Side-chain chemistry at a nanobody interface with an EthD family reductase

The site on this bacterial EthD family reductase mixes greasy and polar chemistry. A helical stretch and a neighbouring strand expose aliphatic side chains, while the loop between them presents charges and backbone groups. A binder must cover the nonpolar surface without stranding polar atoms that would otherwise bond with water. All structures and binding outcomes here come from computational prediction, and none was measured in the laboratory.

The target sequence is MASLSVVYPRSPGATFDYDYYRTKHMPLVGQRWGDAGLTGGEALLGKFGPDGSQAPYFAIGIIHFDTSDSLRAALDGEHASEVIGDIRNFTDVQPIIQINERFVPEI

The starting nanobody is EVQLVESGGGLVQPGGSLRLSCVGSGRTGHIWEMGWYRQAPGQEPEFLARISGNGRTNYADSVKGRFTISRDLAKSTVYLQMDYLKPEDTAVYYCNAKLVLSPEDAWGQGTQVTVSS

Numbering runs sequentially along each chain, without an antibody scheme. At the outset, the binder's CDR1 meets the target's Asp76 and the stretch from Ser81 to Pro95, CDR2 reaches Asp92, and CDR3 lies against Ile84, Gln94 and Ile97. Every change is made in the binder, and each variant is compared with the baseline, the best design so far.

Changing tryptophan 32 to leucine in CDR1 is predicted to impair binding. The indole rests against the target's Ile87, Arg88 and the run from Thr91 to Pro95. With leucine, the binder cannot be placed reliably, perhaps because a small branched group covers too little of this surface.

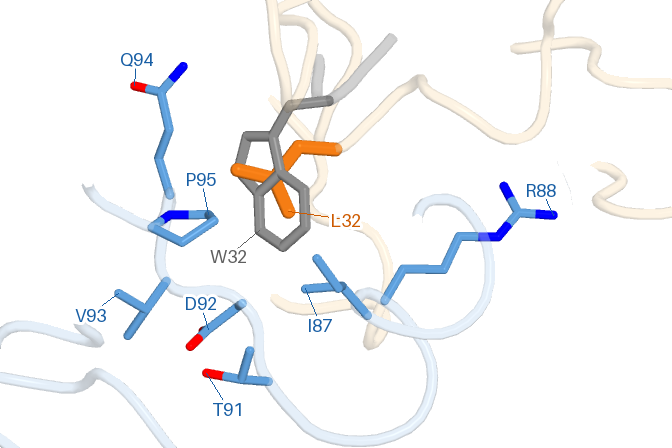
Tryptophan 32 to leucine near Ile87, Arg88 and Thr91 to Pro95, with the old side chain gray, the new one orange and target residues blue. Here and below, any dashes link polar atoms that lie close in one sampled model; the text goes by what most predictions agree on, which may be fewer bonds.

Tryptophan 32 to tyrosine also ranks lower and leaves the binding orientation uncertain. Aromatic character alone seems insufficient, since a phenol is narrower than an indole and carries a hydroxyl that needs a partner.

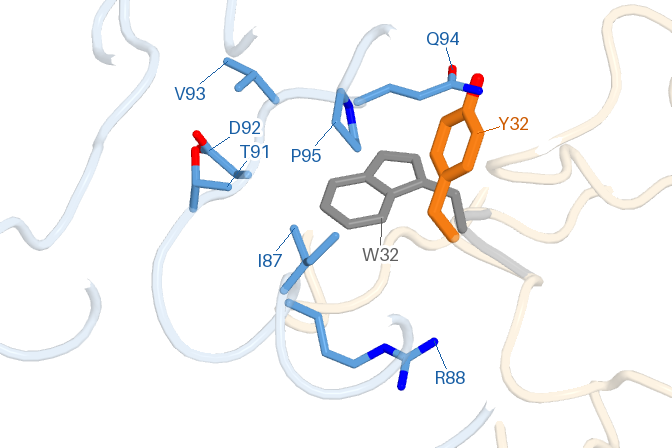
Tryptophan 32 to tyrosine, overlaid on the baseline pose beside the target's Ile87, Arg88 and Thr91 to Pro95.

In CDR2, asparagine 54 to glutamine is predicted to strengthen binding. Asparagine only grazes the target's Asp92, whereas glutamine hydrogen-bonds to the backbone of Arg88 and Asp92 and packs against Thr91 and Asp92. The extra methylene probably brings the amide within reach of the loop. This variant becomes the baseline.

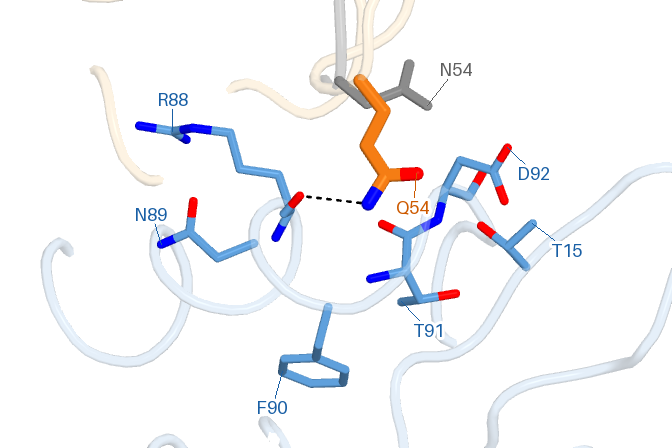
Asparagine 54 to glutamine, with the target's Thr15 and Arg88 to Asp92.

Combining arginine 56 to asparagine in CDR2 with leucine 99 to histidine in CDR3 ranks far lower. In the baseline, Arg56 forms a salt bridge with the target's Asp92 and a hydrogen bond to the Gly13 backbone, while Leu99 brushes Gln94. The variant has no dependable pose, and the loss cannot be assigned to either change alone.

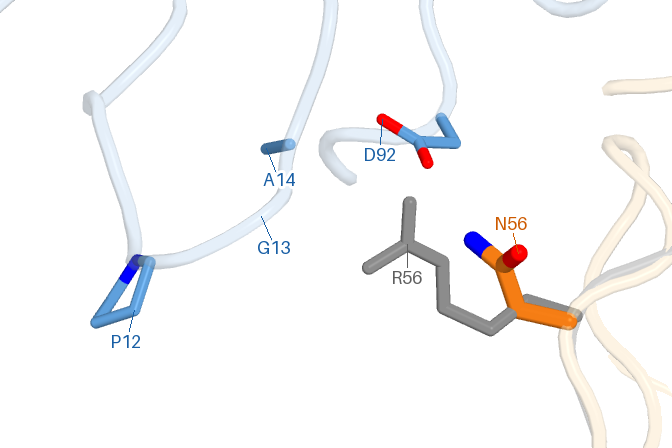
Arginine 56 to asparagine, overlaid on the baseline pose near the target's Pro12 to Ala14 and Asp92.

Glycine 29 to valine in CDR1 is predicted to weaken binding. The glycine backbone hydrogen-bonds to the target's Ser81 and Gly85, and with valine no clear arrangement emerges. A branched side chain may obstruct so close an approach to the helix.

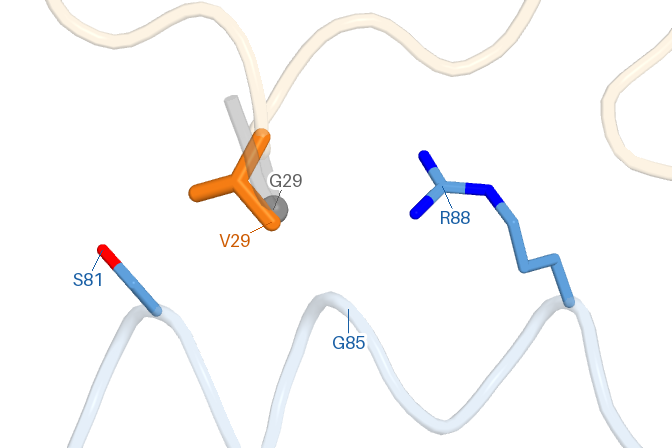
Glycine 29 to valine beside the target's Ser81, Gly85 and Arg88.

With Gln54 in place, tryptophan 32 to tyrosine ranks far lower. The indole's packing from the target's Ile87 to Pro95 again gives way to an uncertain pose, so the added CDR2 bonds apparently cannot compensate.

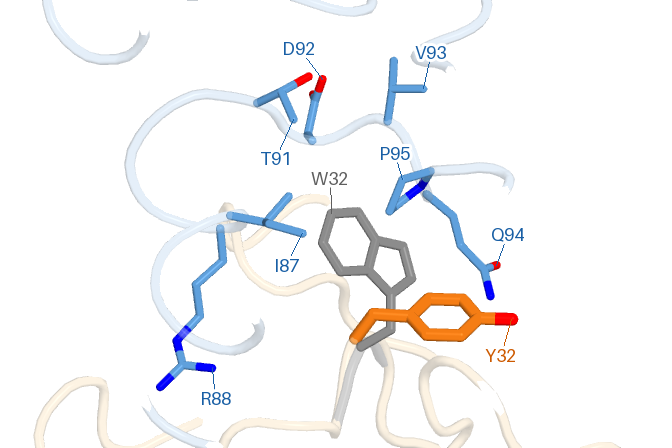
Tryptophan 32 to tyrosine, superimposed on the baseline pose at the target's Ile87, Arg88 and Thr91 to Pro95.

Histidine 30 to aspartate in CDR1 is predicted to improve binding. Histidine packs against the target's Ser81, while aspartate makes only glancing contact with Ile84, which does not explain the gain. Elsewhere, the binder's Arg27 gains a hydrogen bond to the Gly77 backbone, Arg56 trades its Gly13 bond for packing against Asp92, and Gln54 leaves Thr91. The benefit may therefore be indirect. Asp30 joins the baseline.

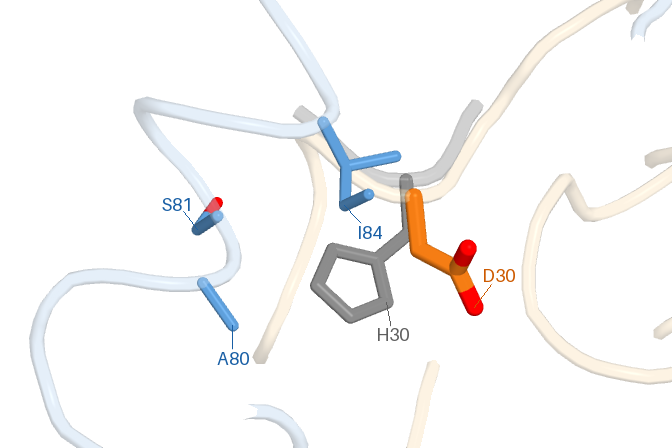
Histidine 30 to aspartate near the target's Ala80, Ser81 and Ile84.

Glycine 53 to proline in CDR2 leaves the ranking essentially unchanged. Proline turns a faint contact with the target's Arg88 into packing, so the ring seems to fit without offering a net benefit. Glycine stays.

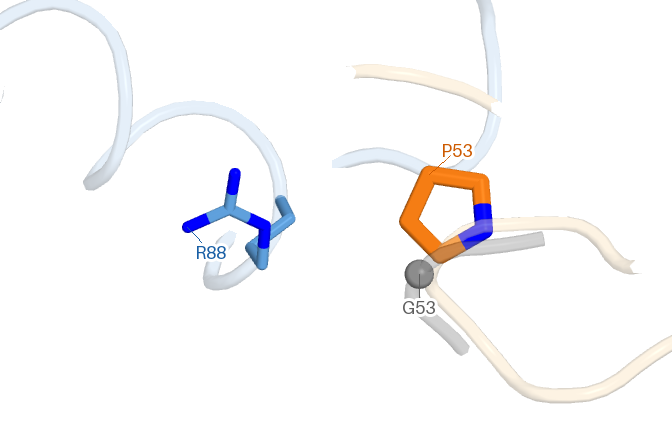
Glycine 53 to proline beside the target's Arg88.

Pairing glycine 53 to proline with leucine 99 to isoleucine ranks lower. Proline again meets the target's Arg88, and the Ile99 backbone hydrogen-bonds to Gln94, which leucine only skims. However, the binder's Arg27 loses its packing against Asp76 and its bonds to the Asp76 and Gly77 backbone, which may outweigh those gains.

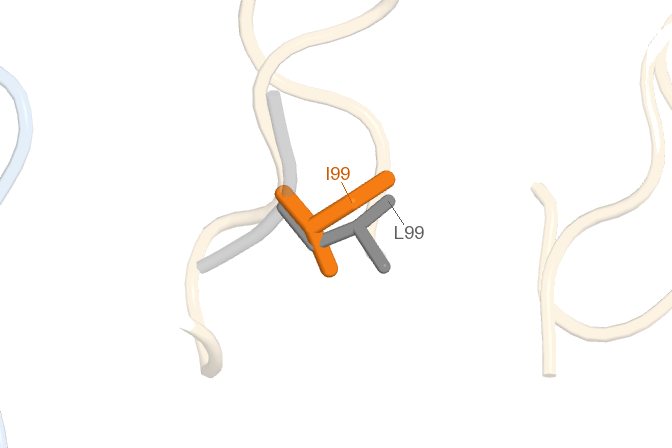
Leucine 99 to isoleucine in the variant with Pro53, with no target residue close enough to draw.

On its own, leucine 99 to isoleucine is likewise predicted to impair binding. Both isomers scarcely reach the target's Gln94, yet the same Arg27 contacts disappear. Proline is thus unnecessary for that loss, which may reflect a shift in how the whole binder sits.

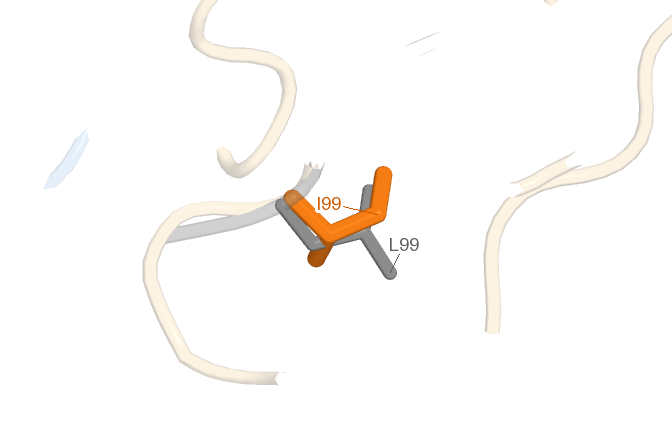
Leucine 99 to isoleucine, with no target residue near enough to be shown.

Threonine 28 to valine in CDR1 ranks about level with the baseline and is not retained. Threonine lightly touches the target's Ser81 and Arg88, and valine only Ser81, while the binder's Gly29 loses a backbone bond to Arg88. The threonine hydroxyl appears to contribute little.

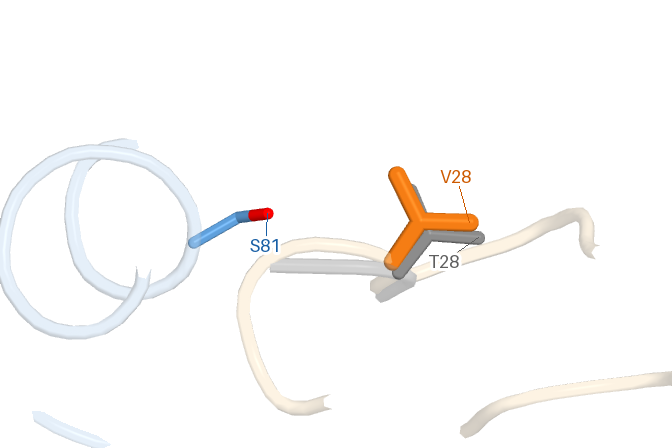
Threonine 28 to valine next to the target's Ser81.

Valine 100 to aspartate in CDR3 is predicted to weaken binding sharply. Valine lies against the target's Ile84 and Ile97, and aspartate yields no reliable placement. A carboxylate pressed against these isoleucines would probably shed water without finding a polar partner.

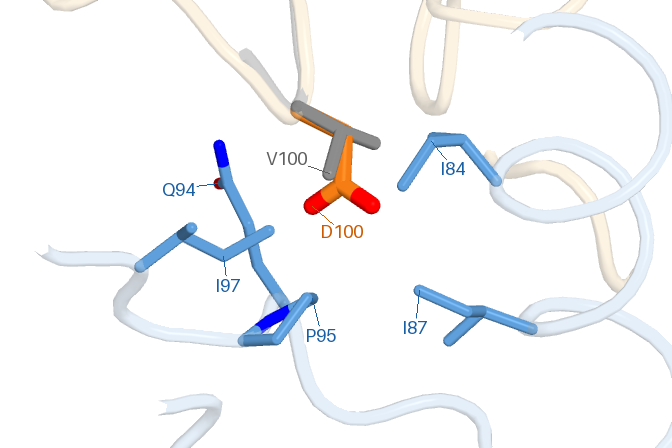
Valine 100 to aspartate, overlaid on the baseline pose among the target's Ile84, Ile87, Gln94, Pro95 and Ile97.

Arginine 56 to glutamate makes little difference to the ranking. The salt bridge and packing with the target's Asp92 vanish, and glutamate finds no lasting contact. The bridge seems dispensable here, perhaps because water competes for it, but the baseline keeps arginine.

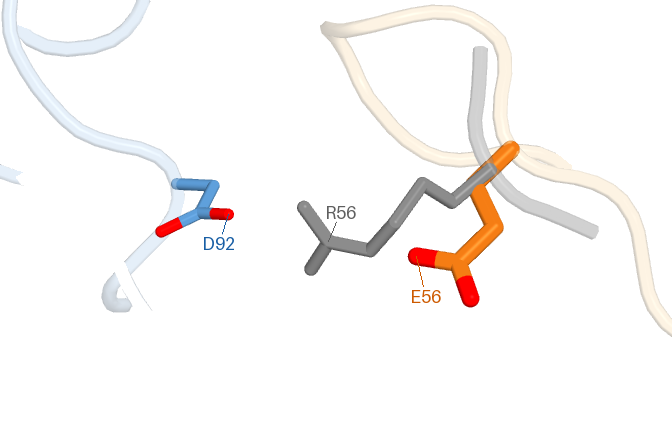
Arginine 56 to glutamate near the target's Asp92.

Leucine 101 to tyrosine in CDR3 ranks lower. Tyrosine keeps leucine's contacts with the target's Ile84 and Ile97 but loses Leu75. The binder's Val100 gains a backbone bond to Gln94 and packing against Pro95, while Arg27 releases Asp76 and Gly77. The larger ring may push the binder away from that end of the site.

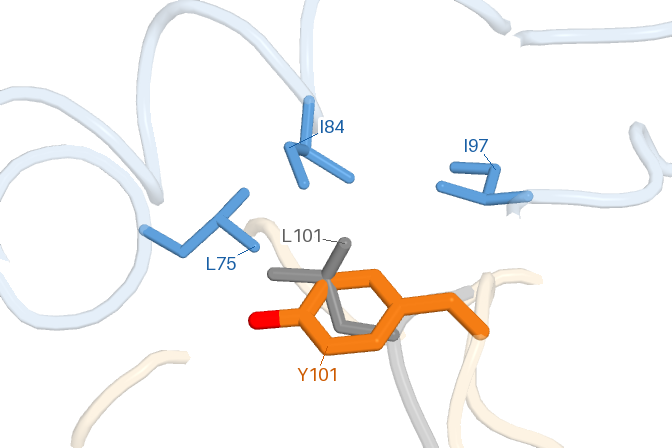
Leucine 101 to tyrosine with the target's Leu75, Ile84 and Ile97.

On the Asp30 baseline, tryptophan 32 to tyrosine is predicted to impair binding severely. The indole's broad contact with the target's Ile87, Arg88 and adjoining loop is once more replaced by an unresolved pose, as in both earlier backgrounds.

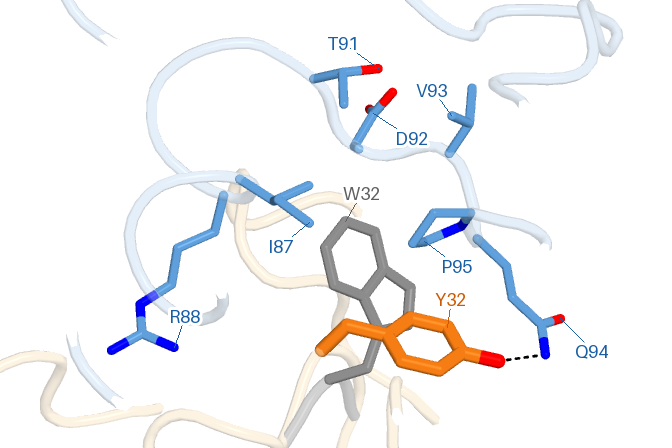
Tryptophan 32 to tyrosine beside the target's Ile87, Arg88 and Thr91 to Pro95.

Tryptophan 32 to phenylalanine ranks lower as well. This ring keeps the indole's contacts except the target's Thr91. The binder's Gln54 picks up Thr91 and Lys98 meets Gln94, but Arg27 loses Asp76 and Gly77. Taken together, the substitutions suggest that this surface prefers a broad, largely nonpolar ring.

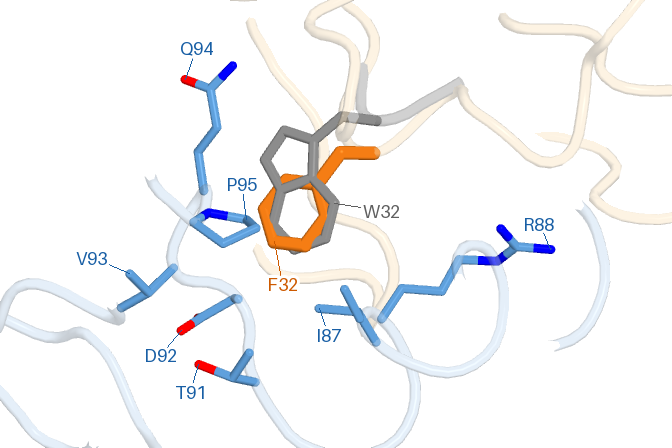
Tryptophan 32 to phenylalanine against the target's Ile87, Arg88 and Thr91 to Pro95.

Aspartate 30 to phenylalanine together with leucine 99 to isoleucine is predicted to strengthen binding. Where aspartate only grazes the target's Ile84, phenylalanine packs against Ala80, Ser81 and Ile84, while position 99 loses its faint contact with Gln94. The binder's Ser52 and the Gln54 backbone gain hydrogen bonds to Asp92, and Gln54 regains Thr91. Arg27 loses its Asp76 backbone bond, and Gly29 and Ile31 lose their bonds to Arg88. Covering the helix with a ring is a plausible source of the gain, since Ile99 alone ranks lower, but Phe30 is never tested separately. Both changes are kept.

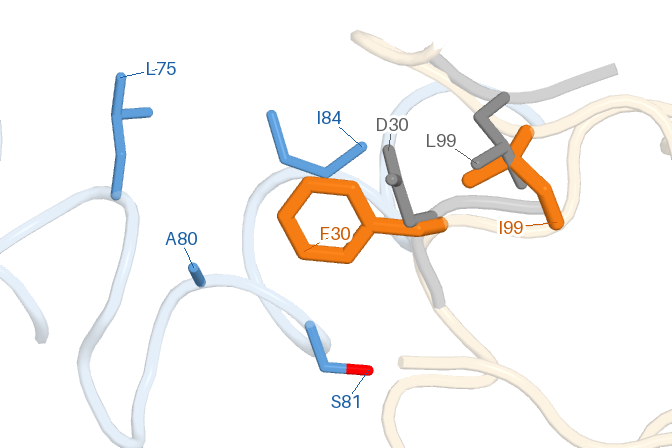
Aspartate 30 to phenylalanine and leucine 99 to isoleucine, with the target's Leu75, Ala80, Ser81 and Ile84.

This design, carrying Phe30, Gln54 and Ile99, is the best overall. It ranks far higher than the start, although its predicted interface is only moderately confident.

Its sequence is EVQLVESGGGLVQPGGSLRLSCVGSGRTGFIWEMGWYRQAPGQEPEFLARISGQGRTNYADSVKGRFTISRDLAKSTVYLQMDYLKPEDTAVYYCNAKIVLSPEDAWGQGTQVTVSS

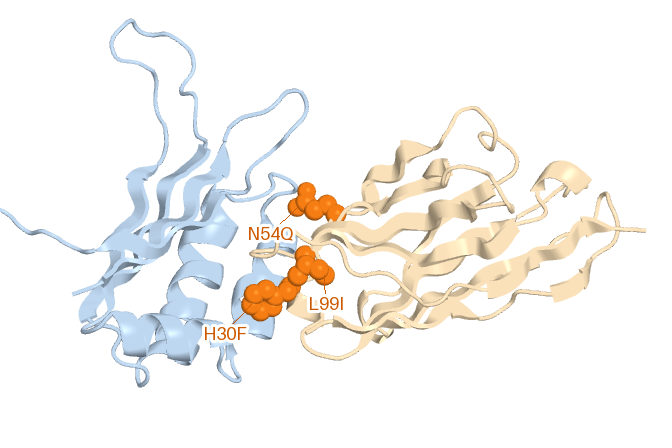
The final complex, with the target pale blue, the binder pale orange and side chains that differ from the start as orange spheres.

For this target, the predictions favor tryptophan at binder position 32 against Ile87 and the loop ending at Pro95, and aliphatic residues at 100 and 101 against Ile84 and Ile97. They favor glycine at 29, close to the target's helix, and glutamine at 54, long enough to bond with the backbone around Asp92. Position 30 accepts varied chemistry, with phenylalanine preferred when paired with Ile99. Positions 28, 53 and 56 tolerate the single changes tried. The predictions argue against smaller side chains at 32, valine at 29, a negative charge at 100 and tyrosine at 101. They also suggest keeping the binder's Arg27 near the target's Asp76, since several lower-ranked variants lose that contact altogether.